Researcher: I30 stands out on this target, a DUF3168 domain-containing protein. It is an oily residue in a loop, with V31, P32 and T33 right after it. I have a 64-residue minibinder modelled against that site, and I want to learn which changes improve it.
Target sequence: MSDEQGIRAVADALYTMAERVMDAPTTLEIVPTAPAELPAAMVQMLPGDPVRKRYKNGDWVGVQRWALYLRVAVRDTEQRVGAVEVLQEATDRIEDAVPDLPAGCEFRGTAADGTPTMRDAAEDYETWQVTFSTEFKRTRERR
Starting binder: MEKRVIKKVKIYHVEPGDKPKKIGEYEFEVPVSESEDEIRLRVELMADSLAKVLLEKIEKARKQ

In silico complex, binder last:
């Protein structure tokens, strides 16, 4: 598995982990806008070279930054009032979870970079976010 | 503060003789300040996600 395929597979694993944690429908990189489809979650990979350390044998340590978004309908008071608490509970579960990383990746941990904050607000919805860093060690394919 | 460029995709179901019915609408953030490799990764993830939601909506429509 190439480094590009490995990074892609890490993104898919993080998405799958987040989908299991969230009770709301969860998508990767895209999010619904219609109030009838809310509440909804989205996982987004954040920019930055994931390689933190490279060993002489070709193994490397990576950190993938990513965000979890929760979008709620403005007209639904229960969704709005509960959004931060839902996202905080999901954060706690994510920090304790083990993603199904691809073969050759050793999971080392996920940490939130803070508490939930509002990302955006529009007439019909609000979006809240938490960002994470997931550390792993990738073993270079050898032959 | 970085500029964020947000685009939308709208999905319609169209049957002969009927008006198009919007069955989905999704937002995504355009990666405007990222490297070429990061842009390619994000675009590939976005495309796969759109394909997945489209297939789900098509399957749902076929069951009706």
């Amino acid at each position: 598995m190439s480094d590009e395929q490995g990074i892609r597979a890490v993104a898919d694993a993080l998405y799958t982990m987040a989908e299991r944690v969230m009770d709301a429908p969860t998508t990767l990189e895209i999010v619904p806008t219609a109030p009838a489809e809310l509440p909804a979650a989205m996982v987004q990979m954040l920019p930055g070279d994931p390689v933190r350390k490279r060993y002489k044998n070709g193994d490397w340590v990576g950190v993938q930054r990513w965000a979890l978004y929760l979008r709620v309908a403005v007209r639904d008071t229960e969704q709005r009032v509960g959004a931060v608490e839902v996202l905080q509970e999901a954060t706690d579960r994510i920090e304790d979870a083990v993603p199904d990383l691809p073969a050759g990746c050793e999971f080392r941990g996920t940490a939130a970079d803070g508490t939930p904050t509002m990302r955006d607000a529009a007439e019909d919805y609000e979006t809240w976010q938490v960002t994470f860093s997931t550390e792993f060690k990738r073993t270079r394919e050898r032959r | 503060m970085e500029k964020r460029v947000i685009k939308k995709v709208k999905i319609y179901h169209v049957e002969p003789g009927d008006k198009p019915k919007k069955i989905g609408e999704y937002e995504f953030e355009v990666p405007v300040s990222e490297s070429e490799d990061e842009i390619r990764l994000r675009v590939e993830l976005m495309a796969d996600s759109l394909a997945k939601v489209l297939l789900e909506k098509i399957e749902k429509a076929r069951k009706q």
What holds the two together at the start?

Modeller: Everything I say about binding here, contacts and outcomes alike, is computed from predicted structures; none of it is measured. In the starting model, the binder's second strand runs beside the target's I30–T33 stretch, with backbone hydrogen bonds from binder E25 to T33 and binder E27 to V31. Binder Y26 covers I30, V31 and P32. The binder's helix adds L50, S49 and V53 against I30. Around this oily patch sit target charges: R8, R71 and R119 are positive, E29 and E37 negative.

Researcher: The first mutant has four replacements: K8→P in strand 1, I23→G in strand 2, E34→T in a loop and L50→W in the helix. Are they harmful or helpful together?

Modeller: Harmful, apparently, and by a large margin, so the starting design stays the incumbent. The mutant gives no reliable docked model, so there are no new contacts to read. Before the change, L50 rests on I30 and E34 on P47, while K8 and I23 have only marginal contact with the target. One possible reason is that proline and glycine both suit strands poorly, but the four replacements can't be separated.

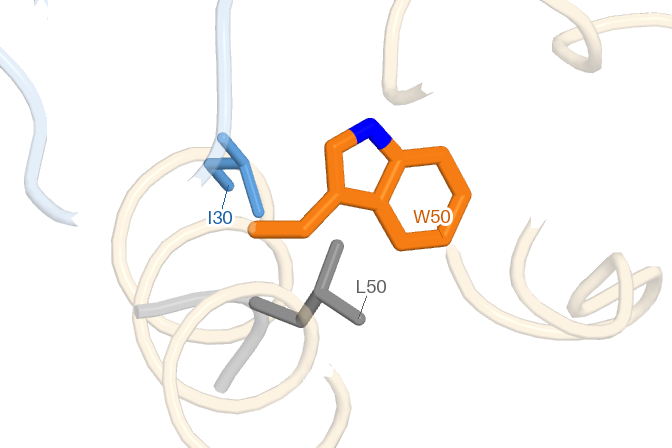
L50→W beside the target's I30, with the old side chain in gray, the new one in orange and the target in blue, the mutant being laid onto the earlier design's pose. Each close-up shows one of several predicted models, with close polar atoms joined by dashes; a bond that most other predictions lack is treated as absent in the text.

Researcher: Next is D48→Y alone, in the helix. In which direction does it shift affinity?

Modeller: Downward; affinity likely drops, and the incumbent stays. D48 forms a salt bridge with the target's R8. Y48 makes a hydrogen bond to D12 instead. A likely reason is charge: tyrosine is neutral and can't pair with R8 as aspartate does. Binder V53 also loses its packing on I30 in this model.

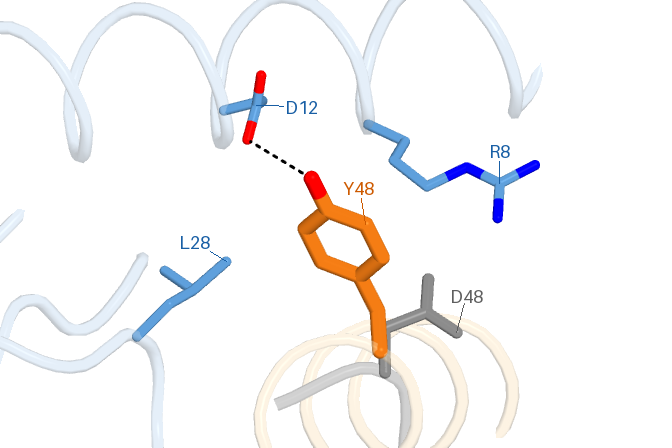
D48→Y, with the target's R8, D12 and L28.

Researcher: Now L50→T, by itself. Does it leave the binder better or worse than the incumbent?

Modeller: Worse, by prediction, so L50 stays. Leucine packs against I30, and threonine only grazes it. Threonine is smaller and more polar, which probably makes it a weaker partner for an oily isoleucine. Some hydrogen bonds elsewhere go too, including the one from binder E29 to Q44.

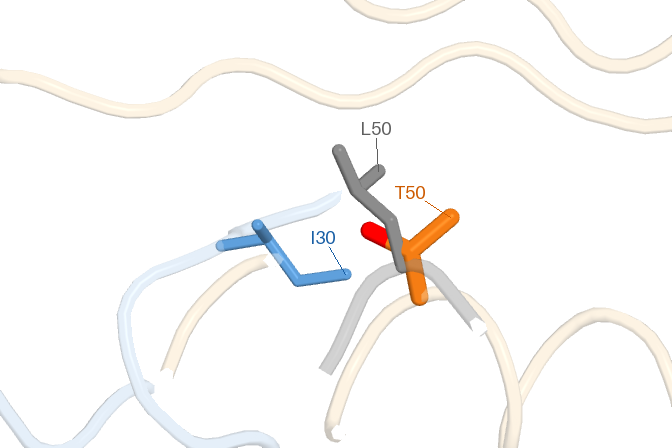
L50→T, with the target's I30.

Researcher: Earlier in the same helix, L41→F. Harmful or helpful?

Modeller: Helpful, apparently, and the mutant becomes the incumbent. L41 packs on R8 alone, whereas F41 reaches I7, R8, A11 and M45. The larger, aromatic side chain probably covers more of this mostly oily pocket. There is a cost, since binder E44 loses its salt bridge with R8, but the prediction still favors the swap.

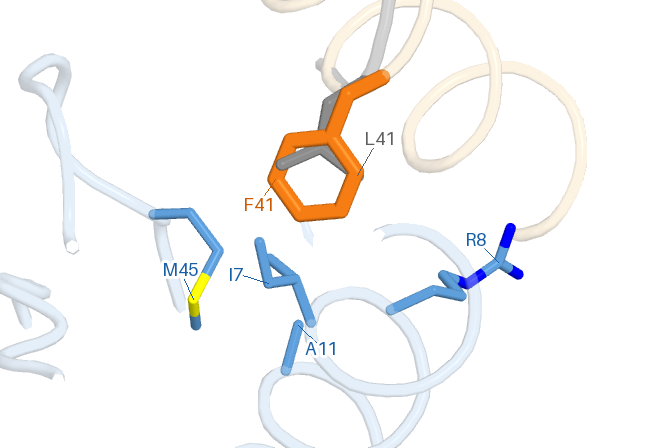
L41→F, with the target's I7, R8, A11 and M45.

Researcher: With F41 in place, take E27→L in the second strand. Which way does affinity move?

Modeller: Downward, and steeply; affinity likely drops a great deal. The incumbent is unchanged. E27 has a salt bridge with R71, a hydrogen bond to Y125 and packing on T33, besides its backbone bond with V31. The leucine mutant yields no dependable pose, so its own contacts are unknown. The plausible reason is that leucine has no charge to offer R71.

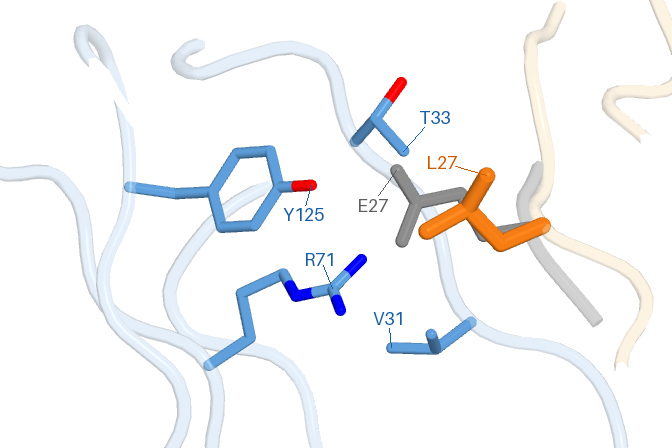
E27→L, with the target's V31, T33, R71 and Y125.

Researcher: Another group of four: I6→V in strand 1, P16→G in a loop, K22→L in strand 2 and M46→A in the helix. Better or worse than the incumbent?

Modeller: Neither; predicted binding looks about equal, and the incumbent stays. P16 and K22 have no lasting contact with the target before or after. I6 only brushes R119, and V6 loses even that. M46 packs on E29, while A46 just skims E29 and I30. Most of these side chains do little at the interface, which may be why the total hardly moves, though opposing effects could also cancel.

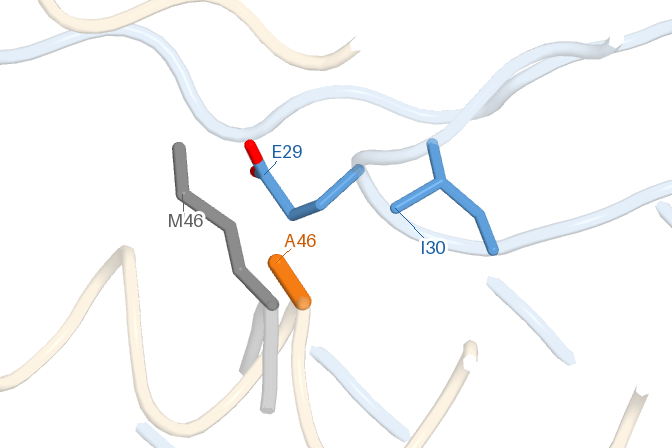
M46→A, with the target's E29 and I30.

Researcher: I6→E alone, then. Is a negative charge there harmful or helpful?

Modeller: Harmful, apparently, so I6 stays. E6 does gain a salt bridge with R119, where I6 has only a light touch. But it also comes near D120, another negative charge, and that repulsion may offset the gain. The hydrogen bond between binder E27 and Y125 is lost as well.

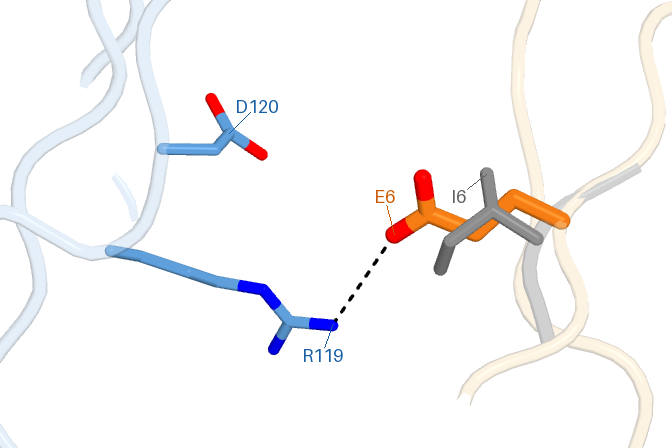
I6→E, with the target's R119 and D120.

Researcher: Back to position 41, with F41→I. What direction do you predict?

Modeller: Downward; affinity likely drops, and F41 stays. The phenylalanine packs on I7, R8, A11 and M45, and the isoleucine only on E4 and I7. It is still oily but smaller and has no ring, so it probably fills the pocket less well. E44 regains its salt bridge with R8, yet the mutant still ranks lower.

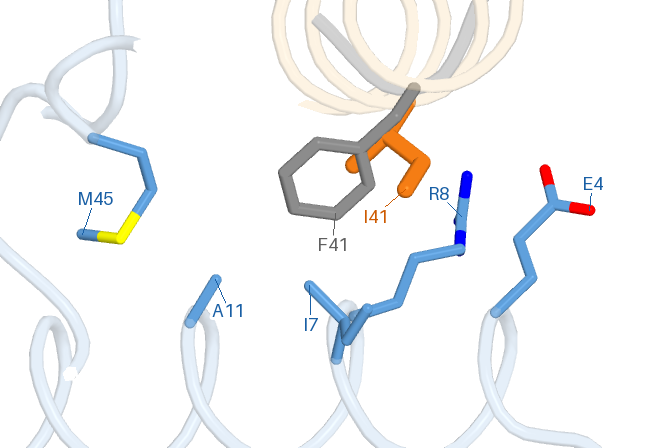
F41→I, with the target's E4, I7, R8, A11 and M45.

Researcher: The next mutant combines I6→Q in strand 1, Y26→L in strand 2, and M46→K and S49→I in the helix. Better or worse?

Modeller: Much worse, by prediction, and the incumbent holds. No trustworthy pose comes out, so only the old contacts can be described. Y26 covers I30, V31 and P32. S49 packs on L28 and I30, and its side chain hydrogen-bonds to the backbone of L28. M46 packs on E29, and I6 barely meets R119. Isoleucine can't make S49's hydrogen bond, which may contribute, but nothing here shows which replacement does the damage.

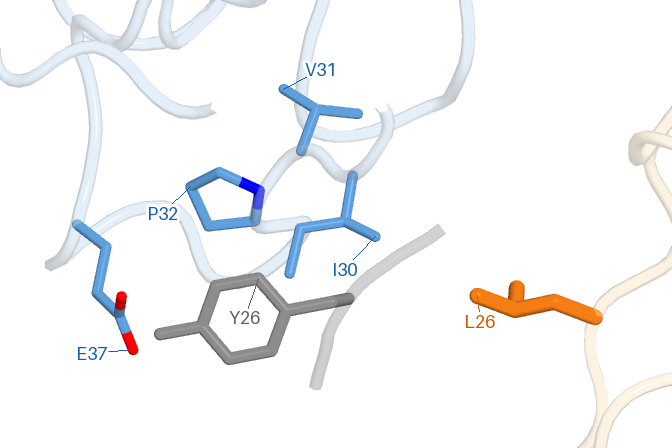
Y26→L, with the target's I30, V31, P32 and E37, the mutant being laid onto the earlier design's pose.

Researcher: A gentler change at position 50: L50→V. Harmful or helpful?

Modeller: Harmful, apparently, so leucine remains. V50 still packs on I30, so the contact itself doesn't explain the result. Valine is smaller, and may simply bury less oily surface. Contacts shift elsewhere too: binder E29 loses its hydrogen bond to Q44, and M46 its packing on E29.

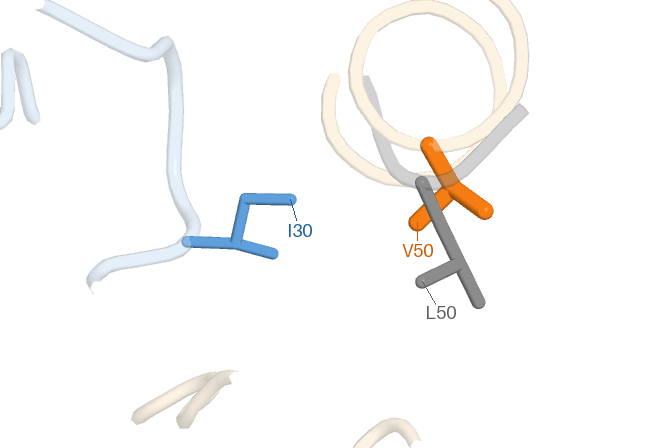
L50→V, with the target's I30.

Researcher: Four more together: Y26→F and E29→S in strand 2, and I39→V and K60→E in the helix. Which way?

Modeller: Downward; affinity likely drops, and the incumbent stays. F26 keeps the packing on I30, V31 and P32. At position 29, the glutamate's salt bridge with R119 and hydrogen bond to Q44 disappear, and serine scarcely meets Q44. Positions 39 and 60 have no lasting target contact either way. The lost charge opposite R119 is a reasonable suspect, but the group doesn't isolate it.

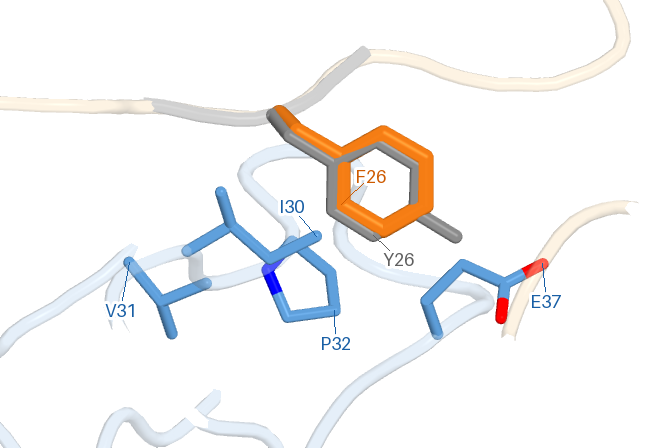
Y26→F, with the target's I30, V31, P32 and E37.

Researcher: R4→Y, in strand 1, on its own. Better or worse than the incumbent?

Modeller: Worse, and by a large margin in the prediction, so R4 stays. R4 lies against R119 despite their matching positive charges. Y4 leaves R119 and packs on P47. Removing a like charge might be expected to help, so the contacts don't explain a drop of this size.

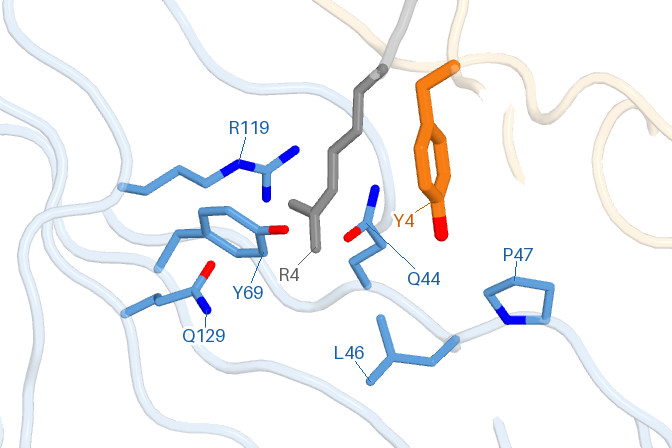
R4→Y, with the target's Q44, L46, P47, Y69, R119 and Q129.

Researcher: What about R4→Y again, now joined by V9→I in strand 1, and E38→Q and M46→A in the helix? Harmful or helpful?

Modeller: Helpful, apparently, and all four replacements enter the incumbent. This time Y4 packs on R119, where an aromatic ring can sit well against a positive charge. I9 brushes I30, which V9 doesn't reach. Q38 gives up E38's contacts with P47 and G48, and A46 has only light contact where M46 packs on E29. The tyrosine may need its companions to settle this way, but the gain belongs to the set, not to any one member.

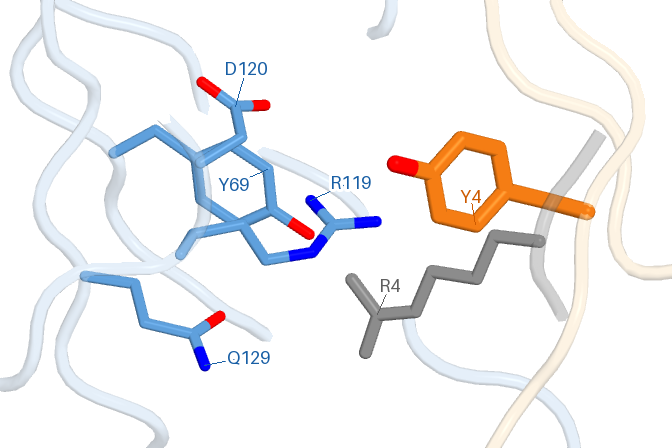
R4→Y in the four-replacement mutant, with the target's Y69, R119, D120 and Q129.

Researcher: From that incumbent, K7→L in strand 1. What direction?

Modeller: Upward; affinity likely rises, and L7 is carried forward. Neither lysine nor leucine has a lasting contact with the target, and E27 even loses its hydrogen bond to Y125. The contacts don't explain the gain. An effect within the binder itself is possible, but not shown.

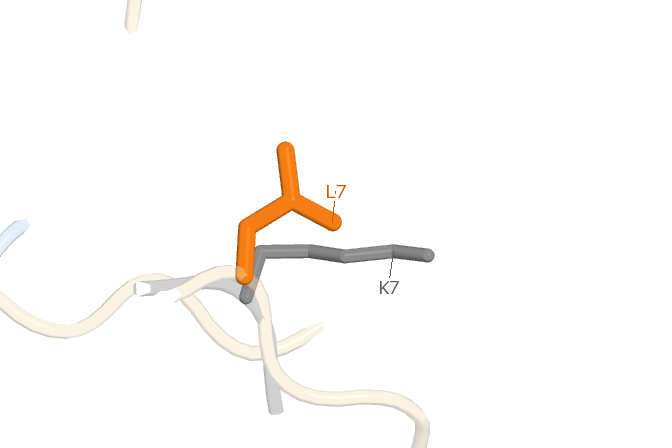
K7→L, with no target residue close enough to be drawn.

Researcher: Its neighbor, K8→L. Does that leave binding better or worse?

Modeller: Neither; binding looks about equal by prediction, so K8 stays. Neither side chain holds onto the target. Elsewhere, E25 and E27 gain hydrogen bonds to T33 and Y125, while Y26 loses one to E37 and K52 loses its salt bridge with E19. Those shifts may roughly cancel.

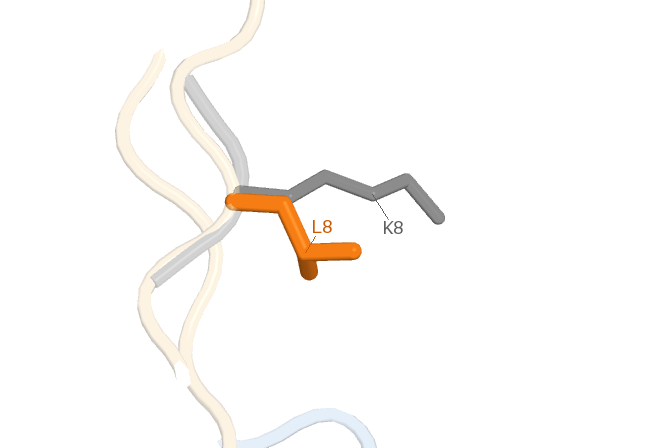
K8→L, with no target residue close enough to be drawn.

Researcher: And I58→V, late in the helix?

Modeller: Neither harmful nor helpful, apparently, and the incumbent keeps I58. Neither side chain has a steady target contact, and no other contact changes. Swapping one oily side chain for a slightly smaller one away from the interface probably matters little.

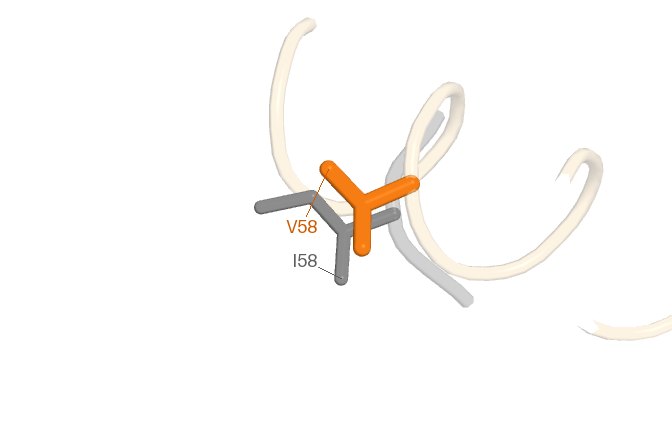
I58→V, with no target residue close enough to be drawn.

Researcher: So which design finishes on top, and how does it differ from the start?

Modeller: The incumbent after K7→L. It carries R4→Y, K7→L, V9→I, E38→Q, L41→F and M46→A, and is predicted to bind far better than the starting design.
Final binder: MEKYVILKIKIYHVEPGDKPKKIGEYEFEVPVSESEDQIRFRVELAADSLAKVLLEKIEKARKQ

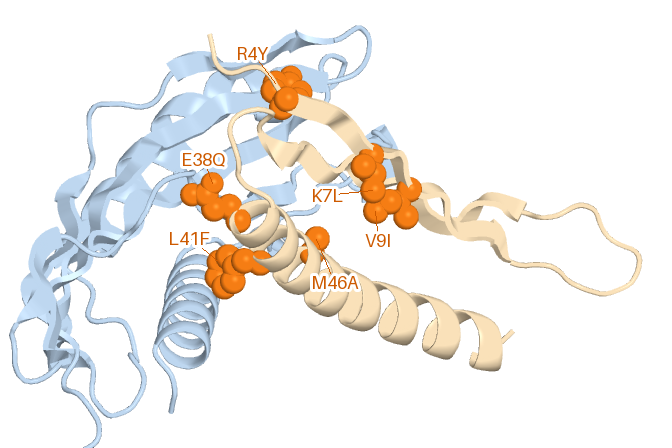
The whole final complex, with the target in pale blue, the binder in pale orange, and the side chains that differ from the start as orange spheres.

Researcher: What does this target want from a binder, then?

Modeller: The predictions favor a strand that pairs with the backbone of V31 and T33, plus a helix that covers I30 and the pocket around I7 and R8.

In the helix, position 41 wants a large aromatic: phenylalanine ranks above both leucine and isoleucine. Position 50 wants leucine against I30, since valine and threonine each rank lower alone. Position 48 favors an acid facing R8, given the loss with tyrosine.

In the strand, position 27 wants glutamate for R71; leucine there is strongly disfavored. Glutamate at 29, facing R119, and an aromatic at 26, over I30 to P32, look sensible, but both were changed only within groups. The same doubt covers serine at 49.

Position 4 depends on its surroundings: tyrosine ranks far lower alone but is part of a winning set, and its contact with R119 is not among the final model's steady ones. Leucine at 7 is favored for reasons the contacts don't show, while 8 tolerates leucine and 58 valine.

As for what to avoid: don't remove the acids that face the target's arginines, don't shrink the oily side chains over I30 and I7, and don't put an acid at position 6, where the pull of R119 comes with D120 close by.